The target is the bacterial peptide methionine sulfoxide reductase MsrB.

Target sequence: MDKIVKSDEEWRRELSPEAYRITRQHGTERPFSNDRFPKAPGTFRCVACGLPLFDAATKYDSGSGWPSFWKPLSEQVVEETEDRSLGMVRTEVHCARCESHLGHVFPDGPEPTGLRYCINGAALRFEPASESRT

Starting nanobody, numbered sequentially along the chain: QVQLVESGGGLVQAGGSLRLSCGASGTISSIHAMGWYRQASGKQRELVASIMRTGNPYYADSVKGRFTISRDNAKNTVYLQMNSLKPEDTAVYYCKAVLWESSGRNPYWGQGTQVTVSS

Every structure and binding outcome here comes from computation, and none has been measured.

The first design changes threonine 54 to serine and asparagine 56 to arginine in the nanobody's CDR2 loop. Thr54 packs against the target's Glu82 and hydrogen-bonds to its Thr91, while Asn56 bonds to the backbone of its Val89. The variant is predicted to bind more loosely than the starting sequence, which remains the running best. No reliable bound structure emerges. The lost methyl group or the bulky arginine could be responsible.

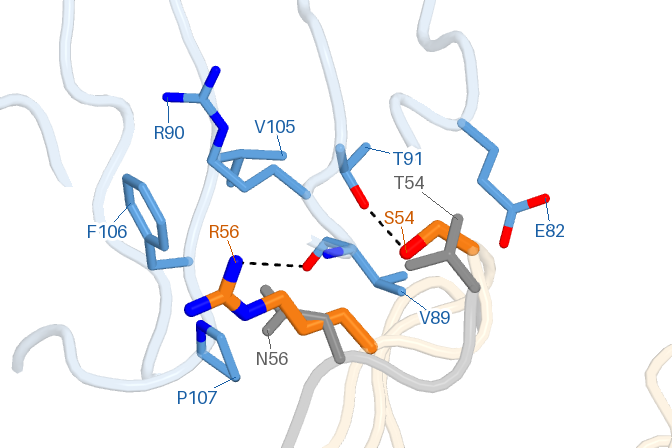
Threonine 54 to serine and asparagine 56 to arginine near the target's Glu82, Val89 and Thr91, with old side chains gray, new ones orange and target residues blue. Throughout, dashed lines are the polar contacts of just the one model drawn; a bond that most other predictions lack is treated as absent in the text.

Next comes serine 50 to glycine, at a CDR2 residue that hydrogen-bonds to the backbone of the target's Pro107. Applied to the running best, this is predicted to disfavor binding. The nanobody's placement becomes uncertain. Glycine has no side chain and frees the backbone, so it may leave this part of the binding surface poorly supported.

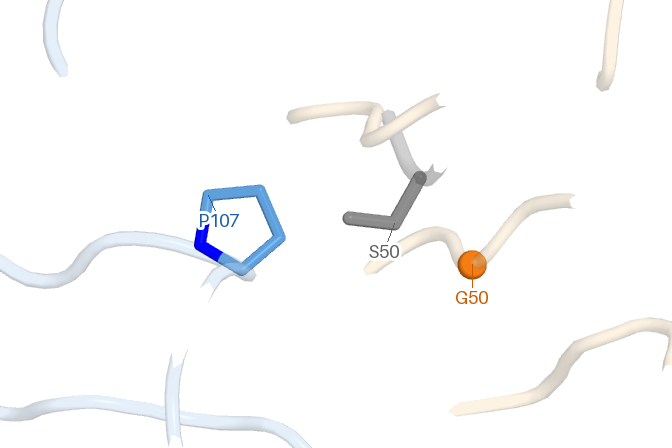
Serine 50 to glycine beside the target's Pro107.

In CDR3, glutamate 101 to alanine alters a residue whose backbone hydrogen-bonds to the target's Glu75. The variant's predicted affinity comes out behind the running best, with no dependable pose. Alanine could make the same backbone bond, so the contacts don't explain the loss.

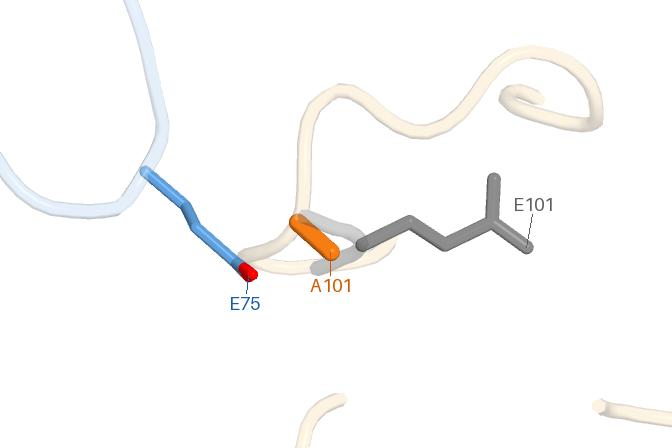
Glutamate 101 to alanine near the target's Glu75.

Methionine 52 to isoleucine changes the CDR2 side chain that rests on a hydrophobic patch formed by the target's Val105, Pro107 and Leu115. In the prediction it matches the running best, and methionine stays. Isoleucine keeps Val105 and Pro107 and trades Leu115 for Thr91, plausibly an even exchange. Elsewhere, the salt bridge to the target's Glu111 passes from the nanobody's Arg45 to its Lys96.

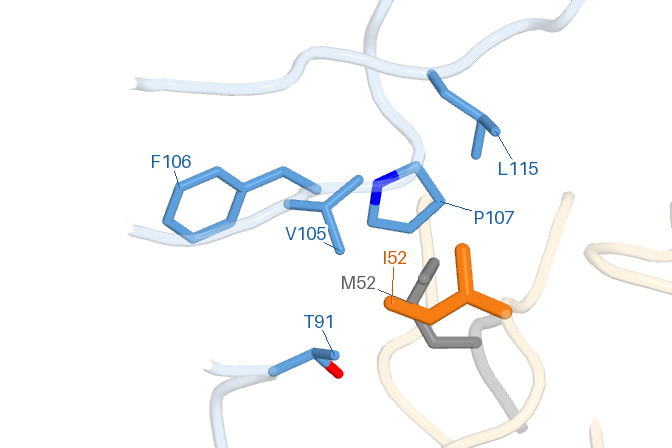
Methionine 52 to isoleucine among the target's Thr91, Val105, Pro107 and Leu115.

Another design pairs alanine 33 to valine in CDR1 with threonine 54 to valine in CDR2. Ala33 only grazes the target's Leu115, while Thr54 meets its Glu82 and Thr91. This one is dropped, as it is expected to bind worse. No trustworthy complex is predicted. Valine has threonine's shape without the hydroxyl that bonds to Thr91, though the change at 33 could also be to blame.

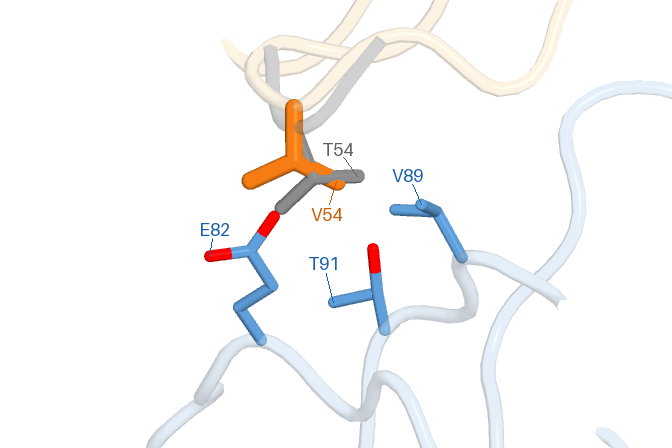
Threonine 54 to valine near the target's Glu82, Val89 and Thr91.

Tyrosine 58 to methionine replaces a CDR2 ring that lies against the target's Pro107 and Asp108. With this substitution, binding is expected to be poorer. The model cannot settle on a bound arrangement. Aromatic rings stack well on proline, and a flexible methionine probably cannot supply the same flat surface.

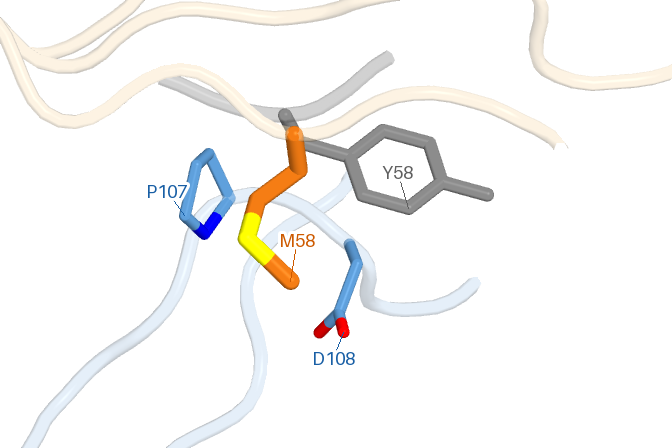
Tyrosine 58 to methionine by the target's Pro107 and Asp108.

Back in CDR2, methionine 52 to glutamate puts a charge where the nanobody meets the target's Val105, Pro107 and Leu115. The variant is modelled as a looser binder than the running best, and its position on the target is unresolved. Since isoleucine is tolerated here, the probable cost is stripping water from a carboxylate to bury it against nonpolar groups.

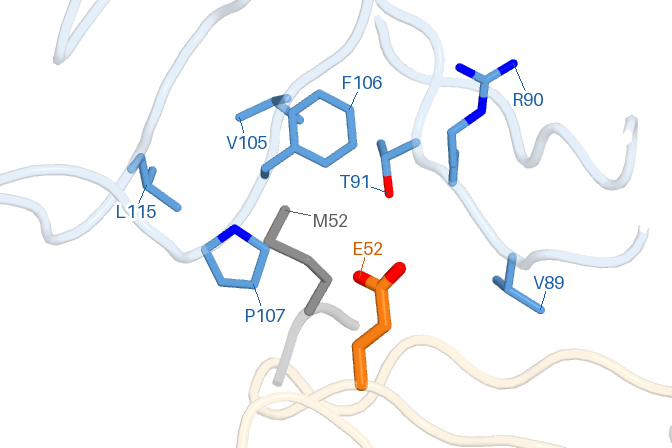
Methionine 52 to glutamate facing the target's Val105, Pro107 and Leu115.

Glycine 104 to threonine adds a side chain at a CDR3 position with no lasting contact to the target. The substitution is predicted to be neutral for binding and is not kept. Threonine makes no stable contact either, which may be why it matters so little. The nanobody's Arg105 loses its salt bridge to the target's Glu80 at no apparent net cost.

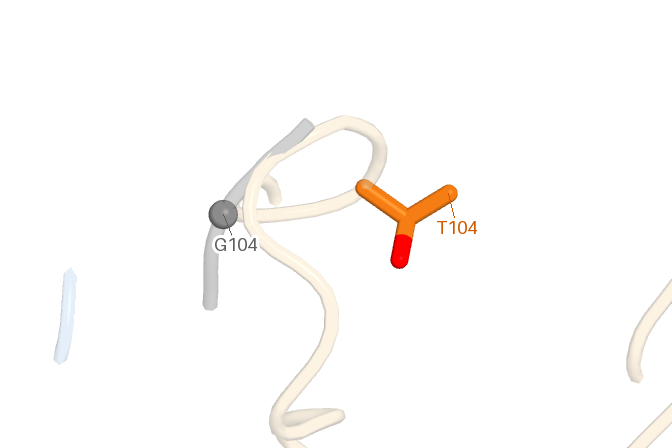
Glycine 104 to threonine, with the old binder laid onto the new pose and no target residue near enough to draw.

The following design combines proline 57 to isoleucine in CDR2 with proline 107 to tyrosine in CDR3. The nanobody's Pro57 brushes the target's Pro107, and its own Pro107 sits against the target's Pro112. Computed affinity comes out even, so the running best stands. Ile57 has no persistent contact, and Tyr107 takes over the packing on Pro112, suggesting that neither proline is essential.

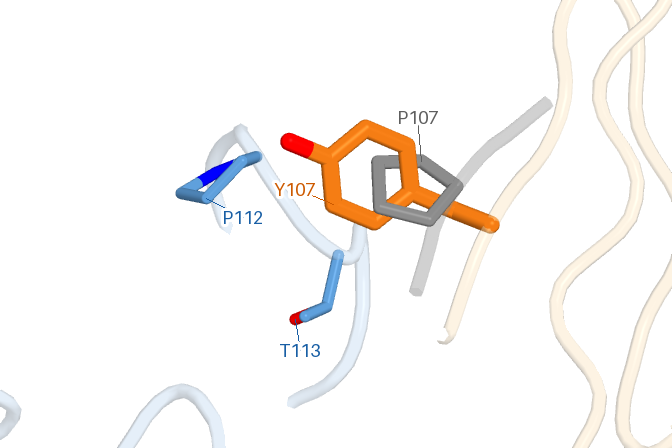
The nanobody's proline 107 to tyrosine beside the target's Pro112 and Thr113.

Valine 98 to alanine trims a CDR3 side chain that packs against the target's Thr113. This design is predicted to underperform the running best and yields no convincing pose. With the surrounding residues as they are, losing valine's methyl groups may leave a gap at the interface.

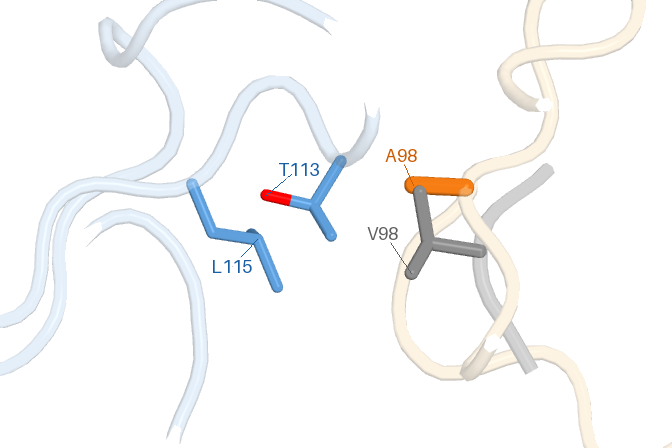
Valine 98 to alanine near the target's Thr113 and Leu115.

Serine 50 to aspartate comes with isoleucine 51 to valine, both in CDR2. Ser50 bonds to the backbone of the target's Pro107, which Ile51 only skims. The pair is discarded, with binding modelled as worse. No clear docking arrangement is found. Aspartate cannot normally donate a hydrogen bond as serine does and would bring negative charge near the target's Asp108, although its effect is not separated from valine's.

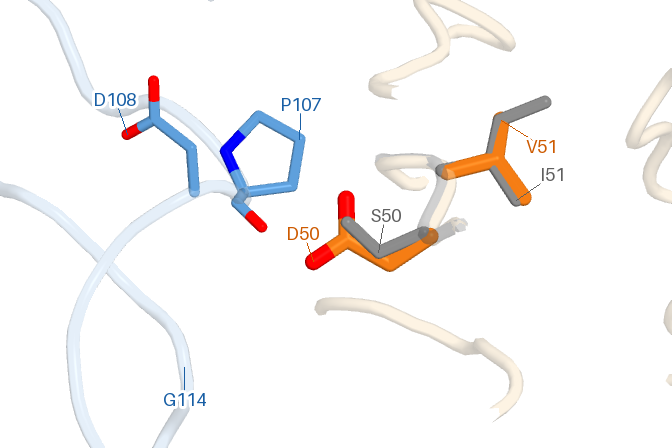
Serine 50 to aspartate and isoleucine 51 to valine, laid onto the earlier design's pose near the target's Pro107, Asp108 and Gly114.

Arginine 105 to leucine replaces a well-connected CDR3 residue. Arg105 packs against the target's Pro72, Glu75 and Leu115, forms a salt bridge with Glu80 and hydrogen-bonds to Tyr117. With leucine, binding is predicted to be better, and this design becomes the running best. Leu105 settles on the target's Thr113 and Leu115, while the nanobody's Trp100 leaves Glu80 for Pro72 and Ser74. Arginine's polar bonds may not have repaid the cost of confining a long, charged side chain, whereas leucine offers simple nonpolar packing.

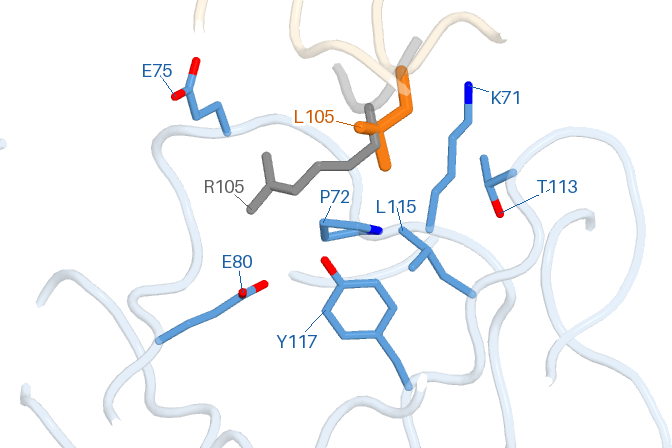
Arginine 105 to leucine among the target's Pro72, Glu75, Glu80, Thr113, Leu115 and Tyr117.

Leucine 105 to valine shortens the side chain now resting on the target's Thr113 and Leu115. The result is expected to be on par with the running best, so leucine stays. Valine keeps Thr113 and touches the target's Lys71 in place of Leu115, so a smaller hydrophobic group seems sufficient.

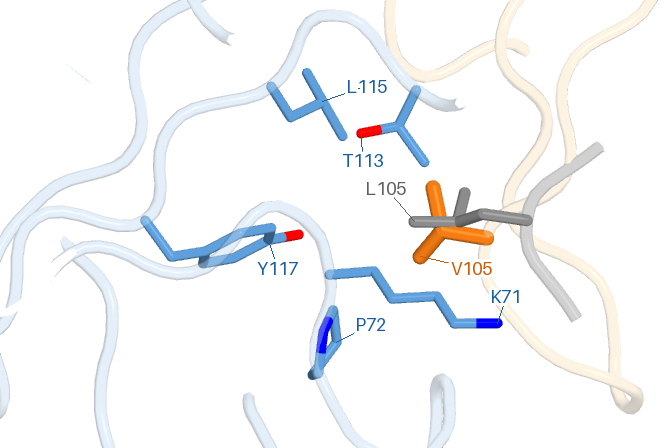
Leucine 105 to valine near the target's Lys71, Thr113 and Leu115.

Leucine 105 to phenylalanine puts a larger group against the same target residues, Thr113 and Leu115. This is computed to leave binding about the same and is not adopted. The ring also reaches the target's Lys71 and Pro72, but the nanobody's Trp100 gives up Pro72 and Ser74 and returns to Glu80. The neighbors may be competing for one surface, and nonpolar character appears to matter more than size at 105.

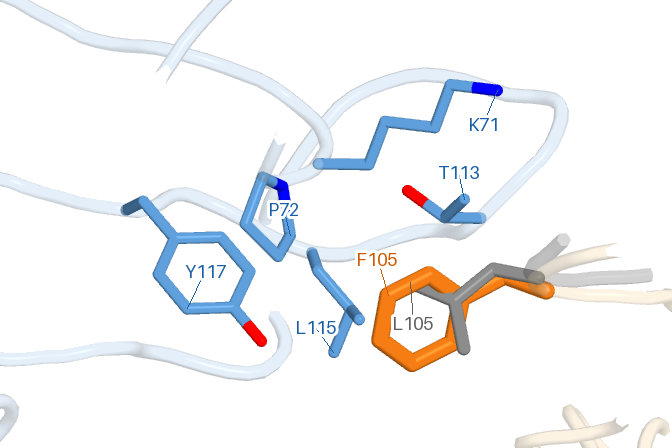
Leucine 105 to phenylalanine near the target's Lys71, Pro72, Thr113 and Leu115.

Methionine 52 to leucine revisits the CDR2 contact with the target's Val105, Pro107 and Leu115. Its predicted affinity comes out ahead, making it the running best. Leucine holds Val105 and Pro107 without Leu115, and the nanobody's Asn56 gains a hydrogen bond to the backbone of the target's Thr91. Leucine is less flexible than methionine and branches farther out than isoleucine, which may seat the loop more snugly.

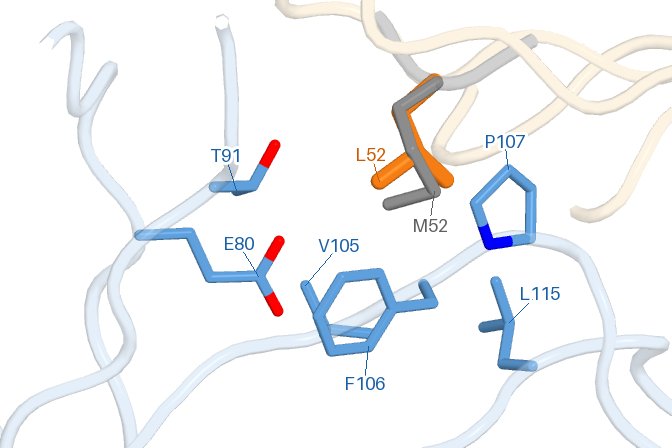
Methionine 52 to leucine among the target's Thr91, Val105, Pro107 and Leu115.

Serine 50 to tryptophan in CDR2 is joined by serine 103 to glutamate in CDR3. Ser50 bonds to the backbone of the target's Pro107, while Ser103 makes no regular contact. The design is predicted to underperform the running best by a wide margin and is set aside. Trp50 packs on Pro107 without the hydrogen bond, and Glu103 finds no partner. The nanobody's Leu52 loses the target's Val105, and its Thr54 and Asn56 lose contacts with Thr91. The large ring may be prying CDR2 away, though a contribution from glutamate cannot be excluded.

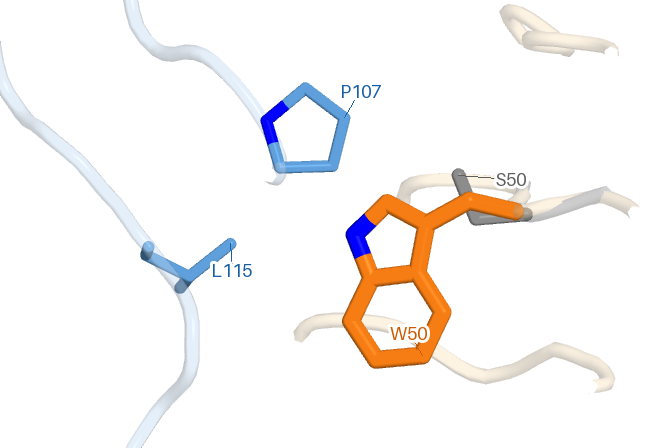
Serine 50 to tryptophan near the target's Pro107 and Leu115, with the old binder laid onto the new pose.

Isoleucine 51 to valine in CDR2 now accompanies lysine 96 to asparagine in CDR3. Ile51 lightly touches the target's Pro107, and Lys96 forms a salt bridge with its Glu111 and bonds to the backbone of its Pro112. The prediction is no gain and no loss, so neither is carried forward. Val51 keeps its faint contact, while Asn96 loses hold of the target. The nanobody's Arg45 and Tyr37 engage Glu111 instead, perhaps compensating. Its Ser50 also loses the bond to Pro107, hinting that serine's fit matters as well as that bond.

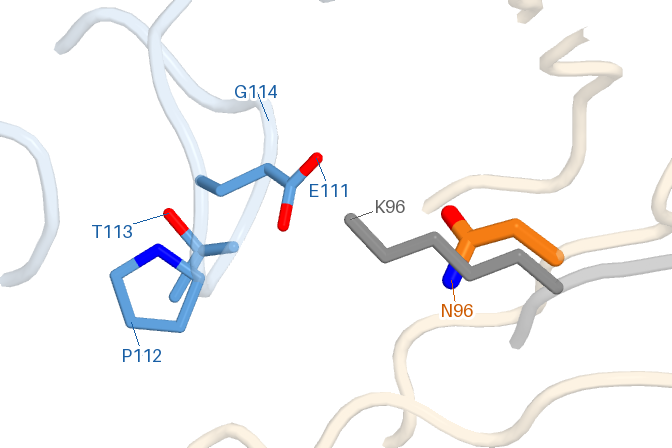
Lysine 96 to asparagine near the target's Glu111 and Pro112.

Alanine 33 to leucine in CDR1 is paired with valine 98 to alanine in CDR3. Ala33 just reaches the target's Leu115, and Val98 packs against its Thr113. With both substitutions, binding is expected to be better, and this becomes the running best. Leu33 packs on the target's Pro107 and Leu115, Ala98 keeps Thr113, and the nanobody's Ser30 gains a hydrogen bond to the target's Glu75. Alanine 98 fared worse alone in an earlier background, so Leu33 may fill space that it vacates. Leu33 is never tried alone, however, and the credit belongs to the pair.

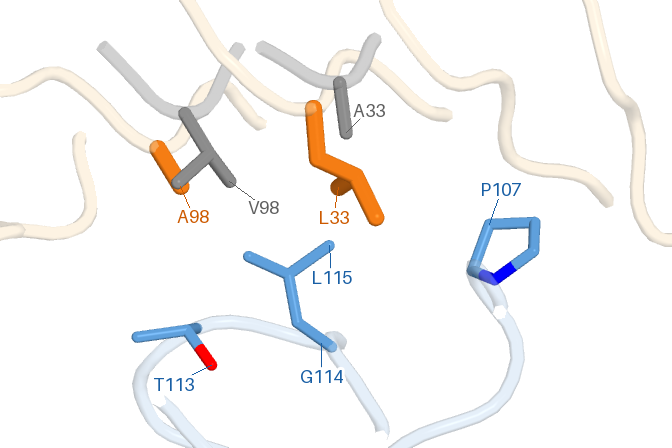
Alanine 33 to leucine and valine 98 to alanine by the target's Pro107, Thr113 and Leu115.

That design is the best overall, carrying Leu33, Leu52, Ala98 and Leu105. It is predicted to bind far better than the start, with a confidently modelled interface.

Final nanobody: QVQLVESGGGLVQAGGSLRLSCGASGTISSIHLMGWYRQASGKQRELVASILRTGNPYYADSVKGRFTISRDNAKNTVYLQMNSLKPEDTAVYYCKAALWESSGLNPYWGQGTQVTVSS

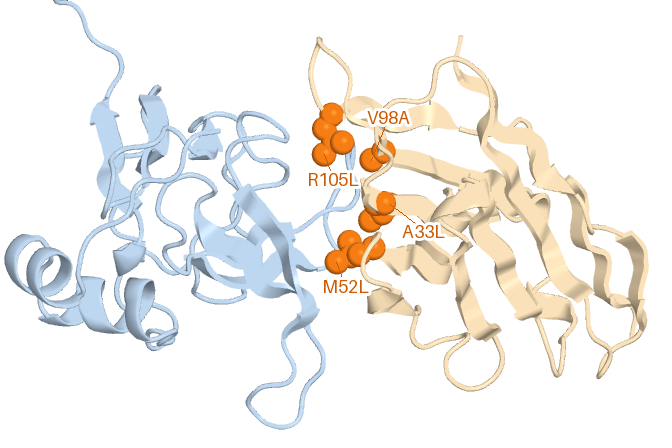
The whole final complex, with the target pale blue, the nanobody pale orange and the side chains that differ from the start as orange spheres.

For this target, the predictions favor hydrophobic packing on MsrB's Val105, Pro107, Thr113 and Leu115. In the nanobody, that means leucine at 52, leucine at 33 together with alanine at 98, and a nonpolar residue at 105, where leucine, valine and phenylalanine do about equally well. Tyr58 supplies a ring against the target's Pro107 and Asp108, and Trp100 covers its Pro72, Ser74 and Glu75.

Around that core, they favor keeping modest polar side chains in CDR2: Ser50 at the backbone of the target's Pro107, and Thr54 and Asn56 by its Val89 and Thr91. The nanobody's Ser30 and His32 add hydrogen bonds to the target's Glu75 and Glu80, and either Arg45 or Lys96 can pair with its Glu111.

The predictions disfavor glutamate at nanobody position 52, methionine at 58, alanine at 101, and alanine at 98 with no other change. Every design that replaces Ser50 or Thr54 is also expected to bind worse, though most of those carry a second substitution.